Researcher: Which surface does this nanobody cover? Its target is an archaeal thioredoxin-like fold domain-containing protein.

Target sequence: MKIEVFHSDPPCKKCQKSSEIAKKVAEEFEDITVEDFGPNDGRFDELGIMMTPTTVIEEQILKQGGVPREEEVRKAIQKFKGD

Starting nanobody: QVQLQESGGGLVAAGGSLRLSCAASGNGSHKMIKGWYRQAPGKERELVASINLFENTYYADSVKGRFTISRDNAKNTVYLAMASLKPEDTAVYYCAAAEARRSLSLLGGEEDWDYWGQGTQVTVSS

This is the structural model for those sequences.
Amino acid sequence: MKIEVFHSDPPCKKCQKSSEIAKKVAEEFEDITVEDFGPNDGRFDELGIMMTPTTVIEEQILKQGGVPREEEVRKAIQKFKGD
Amino acid sequence: QVQLQESGGGLVAAGGSLRLSCAASGNGSHKMIKGWYRQAPGKERELVASINLFENTYYADSVKGRFTISRDNAKNTVYLAMASLKPEDTAVYYCAAAEARRSLSLLGGEEDWDYWGQGTQVTVSS
């Protein structure tokens, strides 16, 4: 399972927080990778990301233009792993 | 193989309400992005609303404030609640599903949707 966090350049305070939350929650599960992307990495264009921070789980947007709560990230992982 | 079955269409007076349902079945279908399209006679099929697994939604401008998309993951069913119906809403309504979307917009063209239902007719009389 892949979690992607999209940040401004330089990363904003909310961007840093979103990445920290994703990494912290990911440690509760097996086989989760968390990657961070800046606007020059090309991944923005591939996914059409227009706001930062944006948190994406398995190519579906969890939160855009804000920081997700830990519980939101946890529930989203659980929903995707199949209830 | 994913299958989509619409229900809830019918004849309704202008200003009335209907709720469409789309029951999905097949492996992975509950994780898919879902959408409602409609096609009026002589017009191209247009996206009405869409929703992802995490309940982020999109609405066409023509239906904002009147239509609400929702999903019940336990039942693997997606709904379109339609209120304040107008004769212009008369169309065949199609449920669609996509395995992955690359954008929050959820606007993708017809080619971005992998599975389609058979459609249900909605007719709004004046």

Modeller: It covers an exposed strand and the neighbouring C-terminal helix. Every structure and binding effect I describe is predicted by computation, not measured. Numbering is sequential along each chain, with no antibody scheme. Each mutant is built on the best design so far and replaces it only if it compares favorably.

Researcher: True or false: N52L/F54Y is predicted to outperform the starting design.

Modeller: False, it is predicted to fall far short, with no reliable pose. In CDR2, N52 hydrogen-bonds to the target's I61 backbone, while F54 nestles among the target's I57, Q60, L62 and A76. Leucine cannot make that bond, and tyrosine brings a hydroxyl into a largely nonpolar pocket. Either could be responsible.

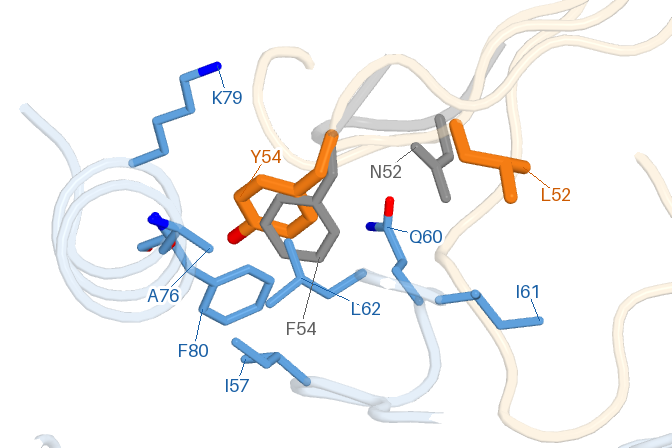
N52L/F54Y laid onto the earlier pose near I57, Q60, I61 and L62, with old side chains gray, new ones orange and target residues blue. The close-ups each come from a single predicted structure, whose polar contacts are dashed; a bond that most other predictions lack is treated as absent in the text.

Researcher: Would ordering K31Y/R101N/R102L give me a better predicted binder?

Modeller: No, a worse one, with an uncertain pose. K31 in CDR1 lies against the target's F80 and hydrogen-bonds to its backbone, a role tyrosine may fill poorly. The two CDR3 arginines had little or no contact, so I suspect K31Y most.

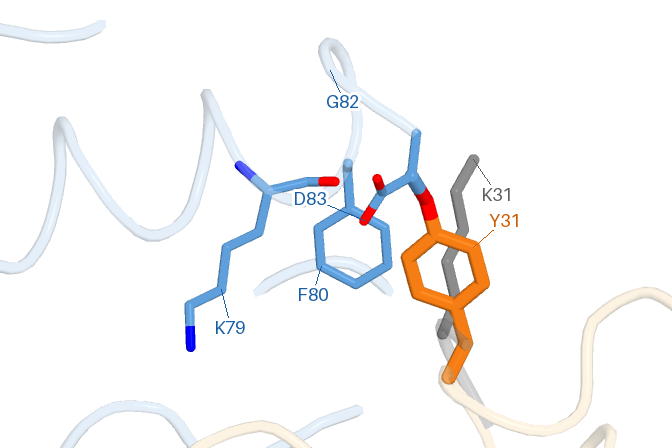
K31Y beside the target's K79, F80 and D83.

Researcher: Is predicted binding better after L53K/R101Y/R102K, or not?

Modeller: It's much worse, and the placement is unreliable. L53 in CDR2 rests on the target's K79 and F80. Lysine would put a positive charge beside K79, which may repel it, though the CDR3 mutations could contribute.

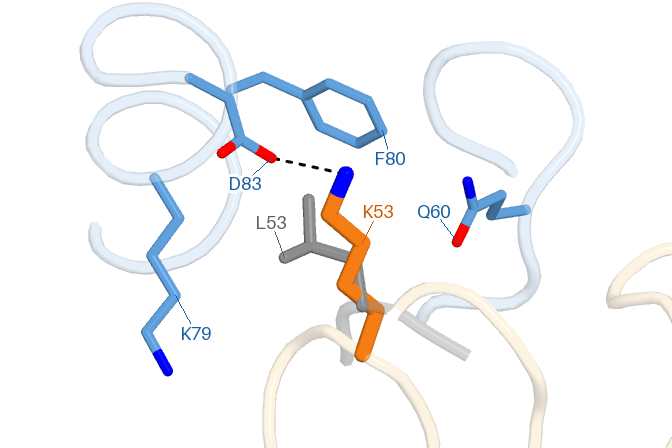
L53K near the target's Q60, K79 and F80.

Researcher: Is F54Y/N56D/R101V/S103D expected to bind worse than the best design so far?

Modeller: Yes, far worse, with no dependable pose. The pocket again receives a hydroxyl. CDR2's N56 also hydrogen-bonds to the target's I61 backbone, and aspartate lacks its donor group. Positions 101 and 103 had little or no contact.

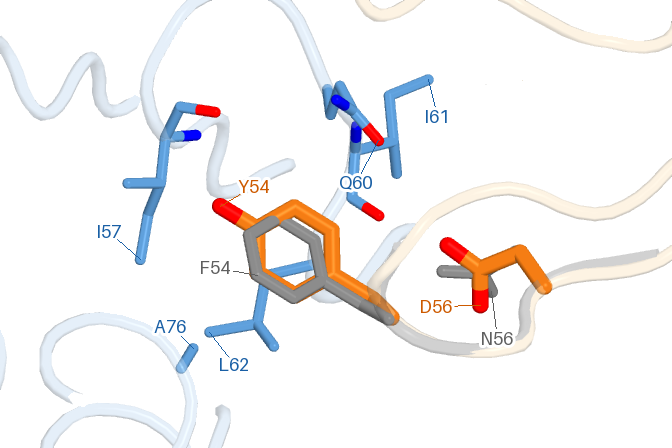
F54Y/N56D laid onto the earlier pose near the target's I57, I61 and L62.

Researcher: Does F54Y/R101G/R102Y/S103Y improve or worsen modelled binding?

Modeller: It worsens it greatly, leaving the pose unresolved. F54 is the only residue replaced here with substantial target contact. Three mutants now share F54Y and a large predicted loss, suggesting the pocket has no room or partner for a hydroxyl, although F54Y never appears alone.

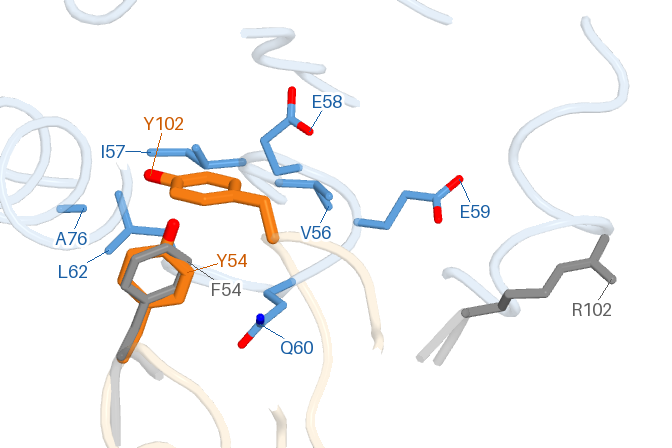
F54Y and R102Y laid onto the earlier pose near the target's I57, E59 and L62.

Researcher: True or false: I33R/N52W should bind better in the prediction.

Modeller: False, it comes out far worse, without a trustworthy pose. CDR1's I33 leans on the target's Q60, and N52 bonds to the adjacent I61. Two bulky replacements probably crowd that strand.

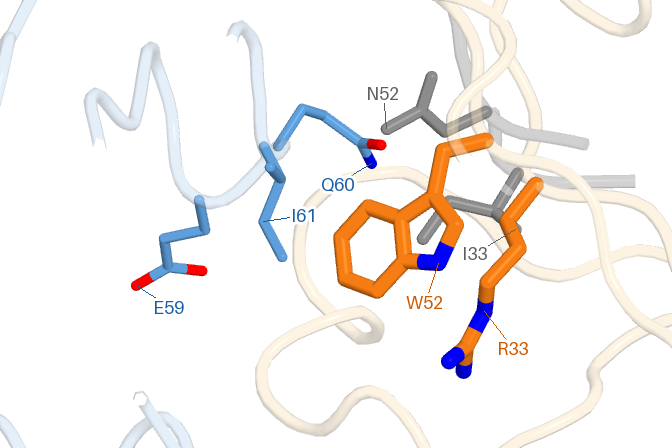
I33R/N52W beside the target's E59, Q60 and I61.

Researcher: If I ordered L53Y/R101S, should I expect a better binder?

Modeller: Yes, it is predicted to be better, and both mutations carry forward. Y53 keeps leucine's backbone bond to the target's Q60 and its packing against K79 and F80. It adds contact with D83 and hydrogen bonds to D83 and the K79 backbone. A ring with a polar tip suits this partly polar helix end. S101 only grazes the target, so tyrosine is the likelier cause.

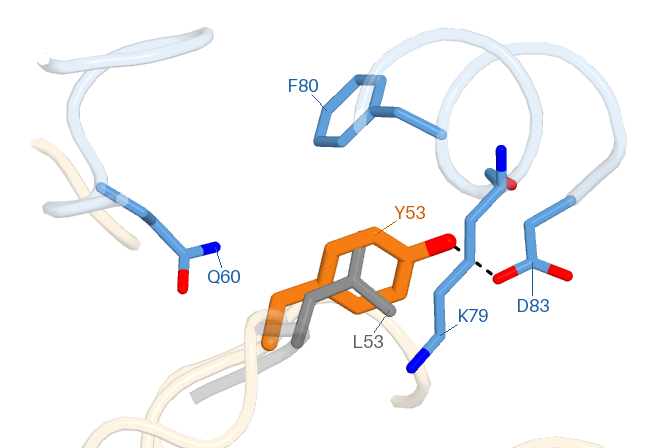
L53Y among the target's Q60, K79, F80 and D83.

Researcher: Is computed binding better after K31Q/I33P/S103G/L104I?

Modeller: No, it's worse. Q31 loses lysine's hydrogen bond to the target's F80 backbone, while the binder's Y53 loses its K79 bond and its packing against D83. P33 sits closer against the target's Q60, G103 gains a backbone bond to E59, and I104 remains marginal. The losses at the helix apparently outweigh those gains.

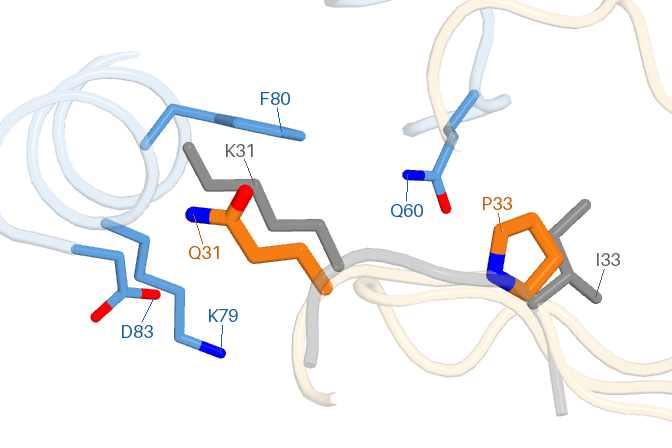
K31Q/I33P near the target's Q60, F80 and D83.

Researcher: Is H30R/L104W/S105N a worse binder in the model?

Modeller: No, it is predicted to bind better, and all three stay. In CDR3, L104 only brushed the target's L47 and I61. W104 lies against I61 and hydrogen-bonds to the L47 backbone, plausibly because tryptophan offers both a broad ring and a donor. R30 touches the target's D83 less than histidine did, and N105 stays peripheral, so W104 probably matters most.

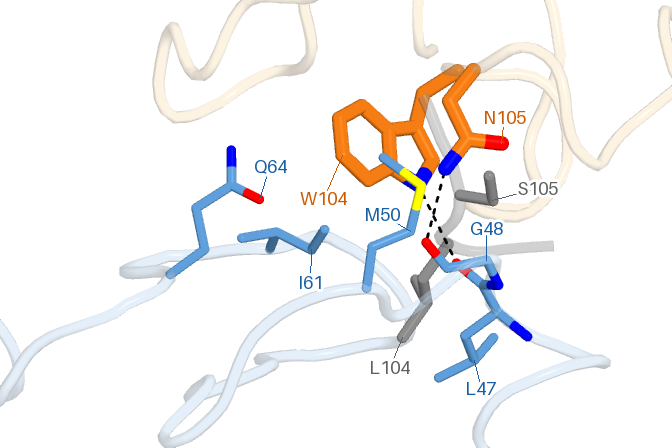
L104W/S105N near the target's L47, G48 and I61, with the old binder laid onto the new pose.

Researcher: Can you tell me whether K31M/N105D helps or harms predicted binding?

Modeller: It harms it greatly, and no convincing pose emerges. K31 was hydrogen-bonding to the backbones of the target's F80 and D83. Methionine has similar length but no amine for those bonds. N105 hardly touched the target, though its replacement's negative charge may also count.

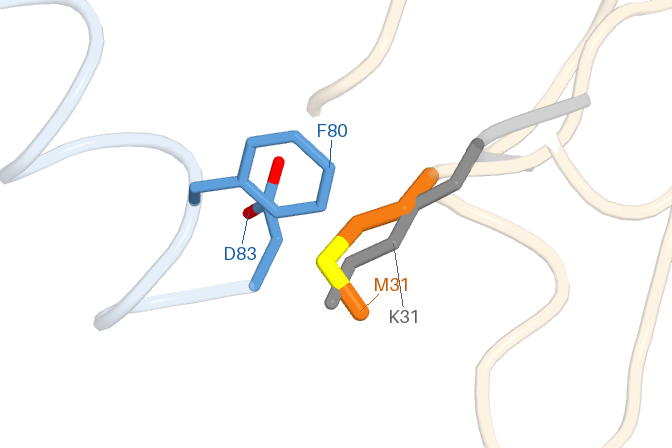
K31M beside the target's F80 and D83.

Researcher: True or false: R30N/I33L/N52E/Y53W would beat the best design so far in the model.

Modeller: False, it trails badly, with an unsettled pose. R30 and I33 made only light contacts. Glutamate cannot donate N52's bond to the target's I61, and tryptophan lacks the hydroxyl with which Y53 presumably reaches D83.

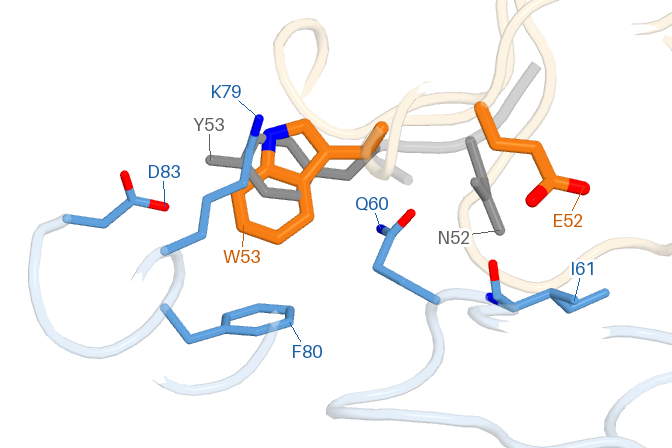
N52E/Y53W near the target's I61, K79 and D83.

Researcher: Would ordering N52P/Y53W get me a stronger predicted binder?

Modeller: No, a much weaker one, again without a clear pose. The same CDR2 bonds are at stake, this time with CDR1 untouched. Proline offers the target's I61 no donor and may distort the loop, but I cannot separate its effect from tryptophan's.

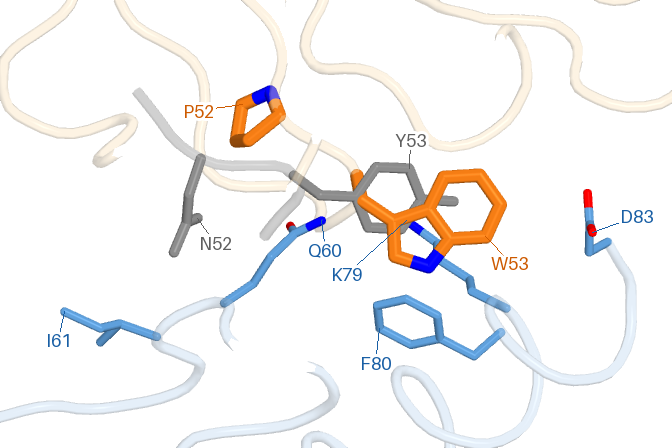
N52P/Y53W beside the target's Q60, I61 and F80.

Researcher: Is binding expected to be better after N56L/G109R, or not?

Modeller: Better, yes, in the prediction, and both are kept. L56 gives up asparagine's hydrogen bonds to the target's I61 and L62 backbones but still rests on I61, where a nonpolar side chain may suit. CDR3's position 109 makes no lasting contact either way, while the binder's W104 gains packing against the target's G48. Neither mutation can claim sole credit.

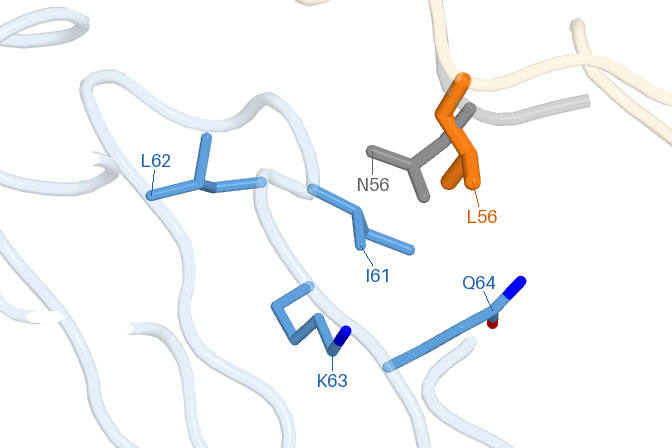
N56L along the target's I61, L62 and Q64.

Researcher: Is predicted binding worse after N52T/S103H?

Modeller: Yes, far worse. T52 merely skims the target's Q60 and I61, losing the backbone bond, perhaps because threonine is too short. H103 also loses serine's contact with the target's L47. Every mutant replacing N52 has fared badly, though always with other mutations present.

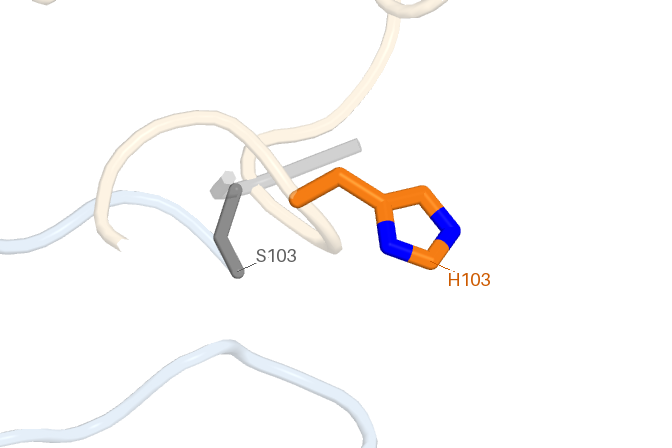
S103H with the old binder laid onto the new pose and no target residue close enough to draw.

Researcher: Does I33P/E55Y/E99R/E110P improve or worsen computed binding?

Modeller: It improves it, so all four carry forward. P33 fits against the target's Q60, which isoleucine was only grazing, and the binder's L56 gains contact with the target's Q64. However, E55Y removes a CDR2 salt bridge to the target's K79, and the binder's W104 loses its packing on G48. Y55, R99 and P110 make no lasting contact. The contacts explain this only partly; the prolines might steady the loops.

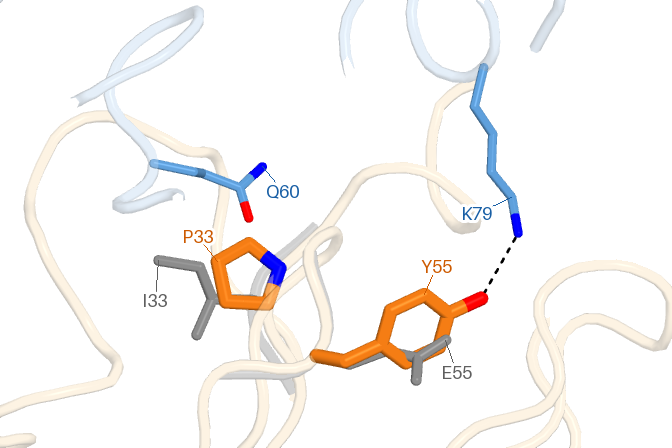
I33P/E55Y near the target's Q60 and K79.

Researcher: True or false: F54S/N105G is expected to outperform the best design so far.

Modeller: False, it is predicted to do far worse, with no credible pose. F54 was filling the space between the target's I57, Q60, L62, A76 and F80. Small, polar serine would leave that mostly empty. N105 only brushed the target's I61, making F54S the likelier cause.

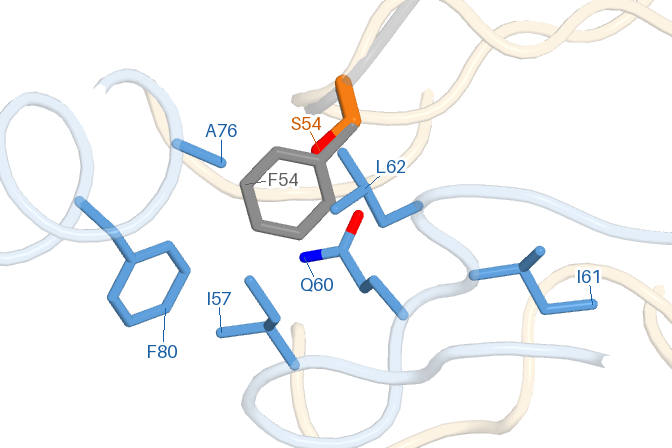
F54S laid onto the earlier pose among the target's I57, L62, A76 and F80.

Researcher: Would Y53I/L56E be a better binder to order, going by the predictions?

Modeller: No, a far worse one, and its placement is doubtful. Isoleucine cannot make Y53's side-chain hydrogen bonds at the helix end. Glutamate puts a charge where L56 lay against the target's I61 and Q64. Both plausibly hurt.

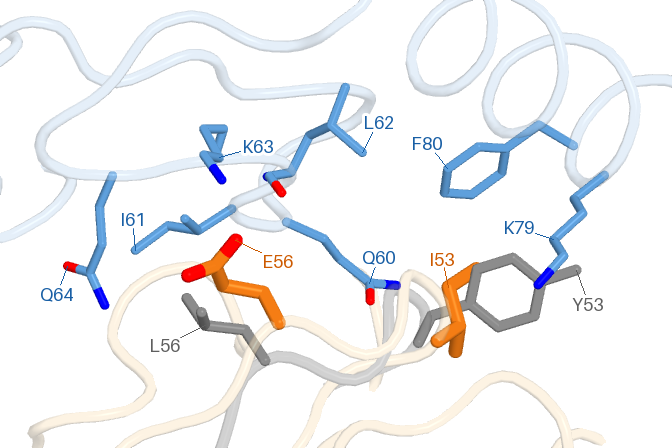
Y53I/L56E near the target's I61, Q64, K79 and F80.

Researcher: Is modelled binding better after Y53L/L56N/S101R/N105A?

Modeller: No, it's much worse. L53 keeps its backbone bond to the target's Q60 and contact with F80, but loses K79 and D83. N56 regains its bonds to the target's I61 and L62 while losing Q64, R101 adds a backbone bond to E59, and A105 stays marginal. Three of these mutations restore starting residues, and the added strand bonds apparently cannot offset the lost helix contacts.

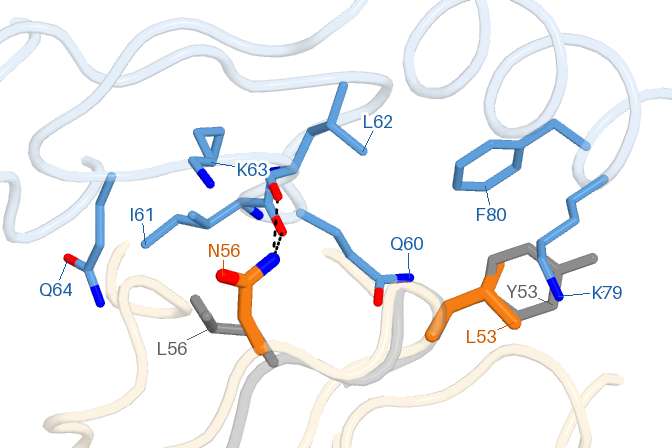
Y53L/L56N beside the target's Q60, I61, L62 and F80.

Researcher: Is P33T/Y55P/L56P/S103N expected to be a worse binder?

Modeller: Yes, much worse, with no firm pose. It replaces P33, which contacted the target's Q60, and L56, which contacted I61 and Q64. Y55 and S103 touched little or nothing, but consecutive prolines could bend CDR2 and displace the binder's Y53 and F54.

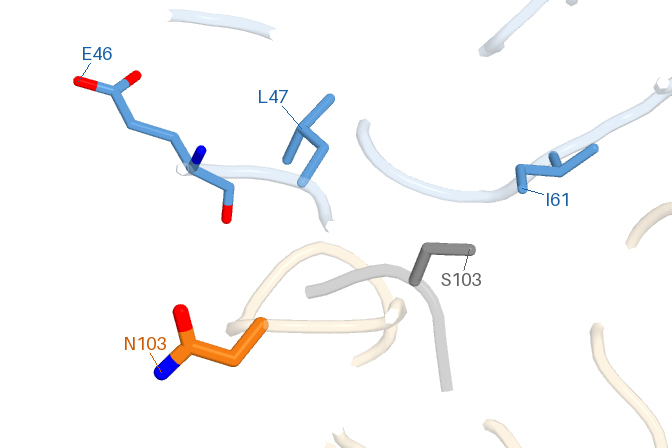
S103N laid onto the earlier pose near the target's E46, L47 and I61.

Researcher: Which design comes out best overall?

Modeller: The one combining L53Y/R101S, H30R/L104W/S105N, N56L/G109R and I33P/E55Y/E99R/E110P. It is predicted to bind far better than the start, with a confidently modelled interface.

Final nanobody: QVQLQESGGGLVAAGGSLRLSCAASGNGSRKMPKGWYRQAPGKERELVASINYFYLTYYADSVKGRFTISRDNAKNTVYLAMASLKPEDTAVYYCAAARASRSWNLLGRPEDWDYWGQGTQVTVSS

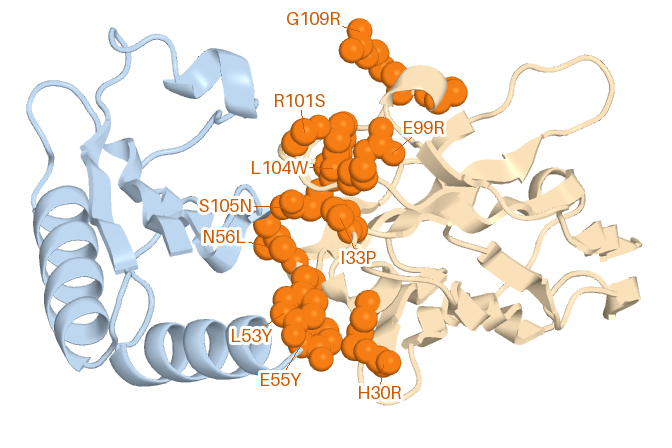
The final complex, with the target pale blue, the binder pale orange and side chains differing from the start as orange spheres.

Researcher: What does this target want from a binder?

Modeller: The predictions favor an interface carried by CDR1 and CDR2. Phenylalanine at 54 fills the largely nonpolar pocket between strand and helix. Asparagine at 52 bonds to the target's I61 backbone, while the main chains of binder residues 31 and 53 bond to Q60. At the helix end, lysine at 31 and tyrosine at 53 combine packing with hydrogen bonds around the target's K79, F80 and D83. Proline at 33 and leucine at 56 add nonpolar contact along the strand, and R30 rests against the target's D83. W104 arrives with a predicted gain, but is not among the final design's main contacts.

The predictions argue against replacing K31 or N52, making position 54 polar or small, exchanging Y53 for tryptophan or an aliphatic residue, and putting an acid or proline at 56. Since every mutant combines several mutations, these preferences remain inferences.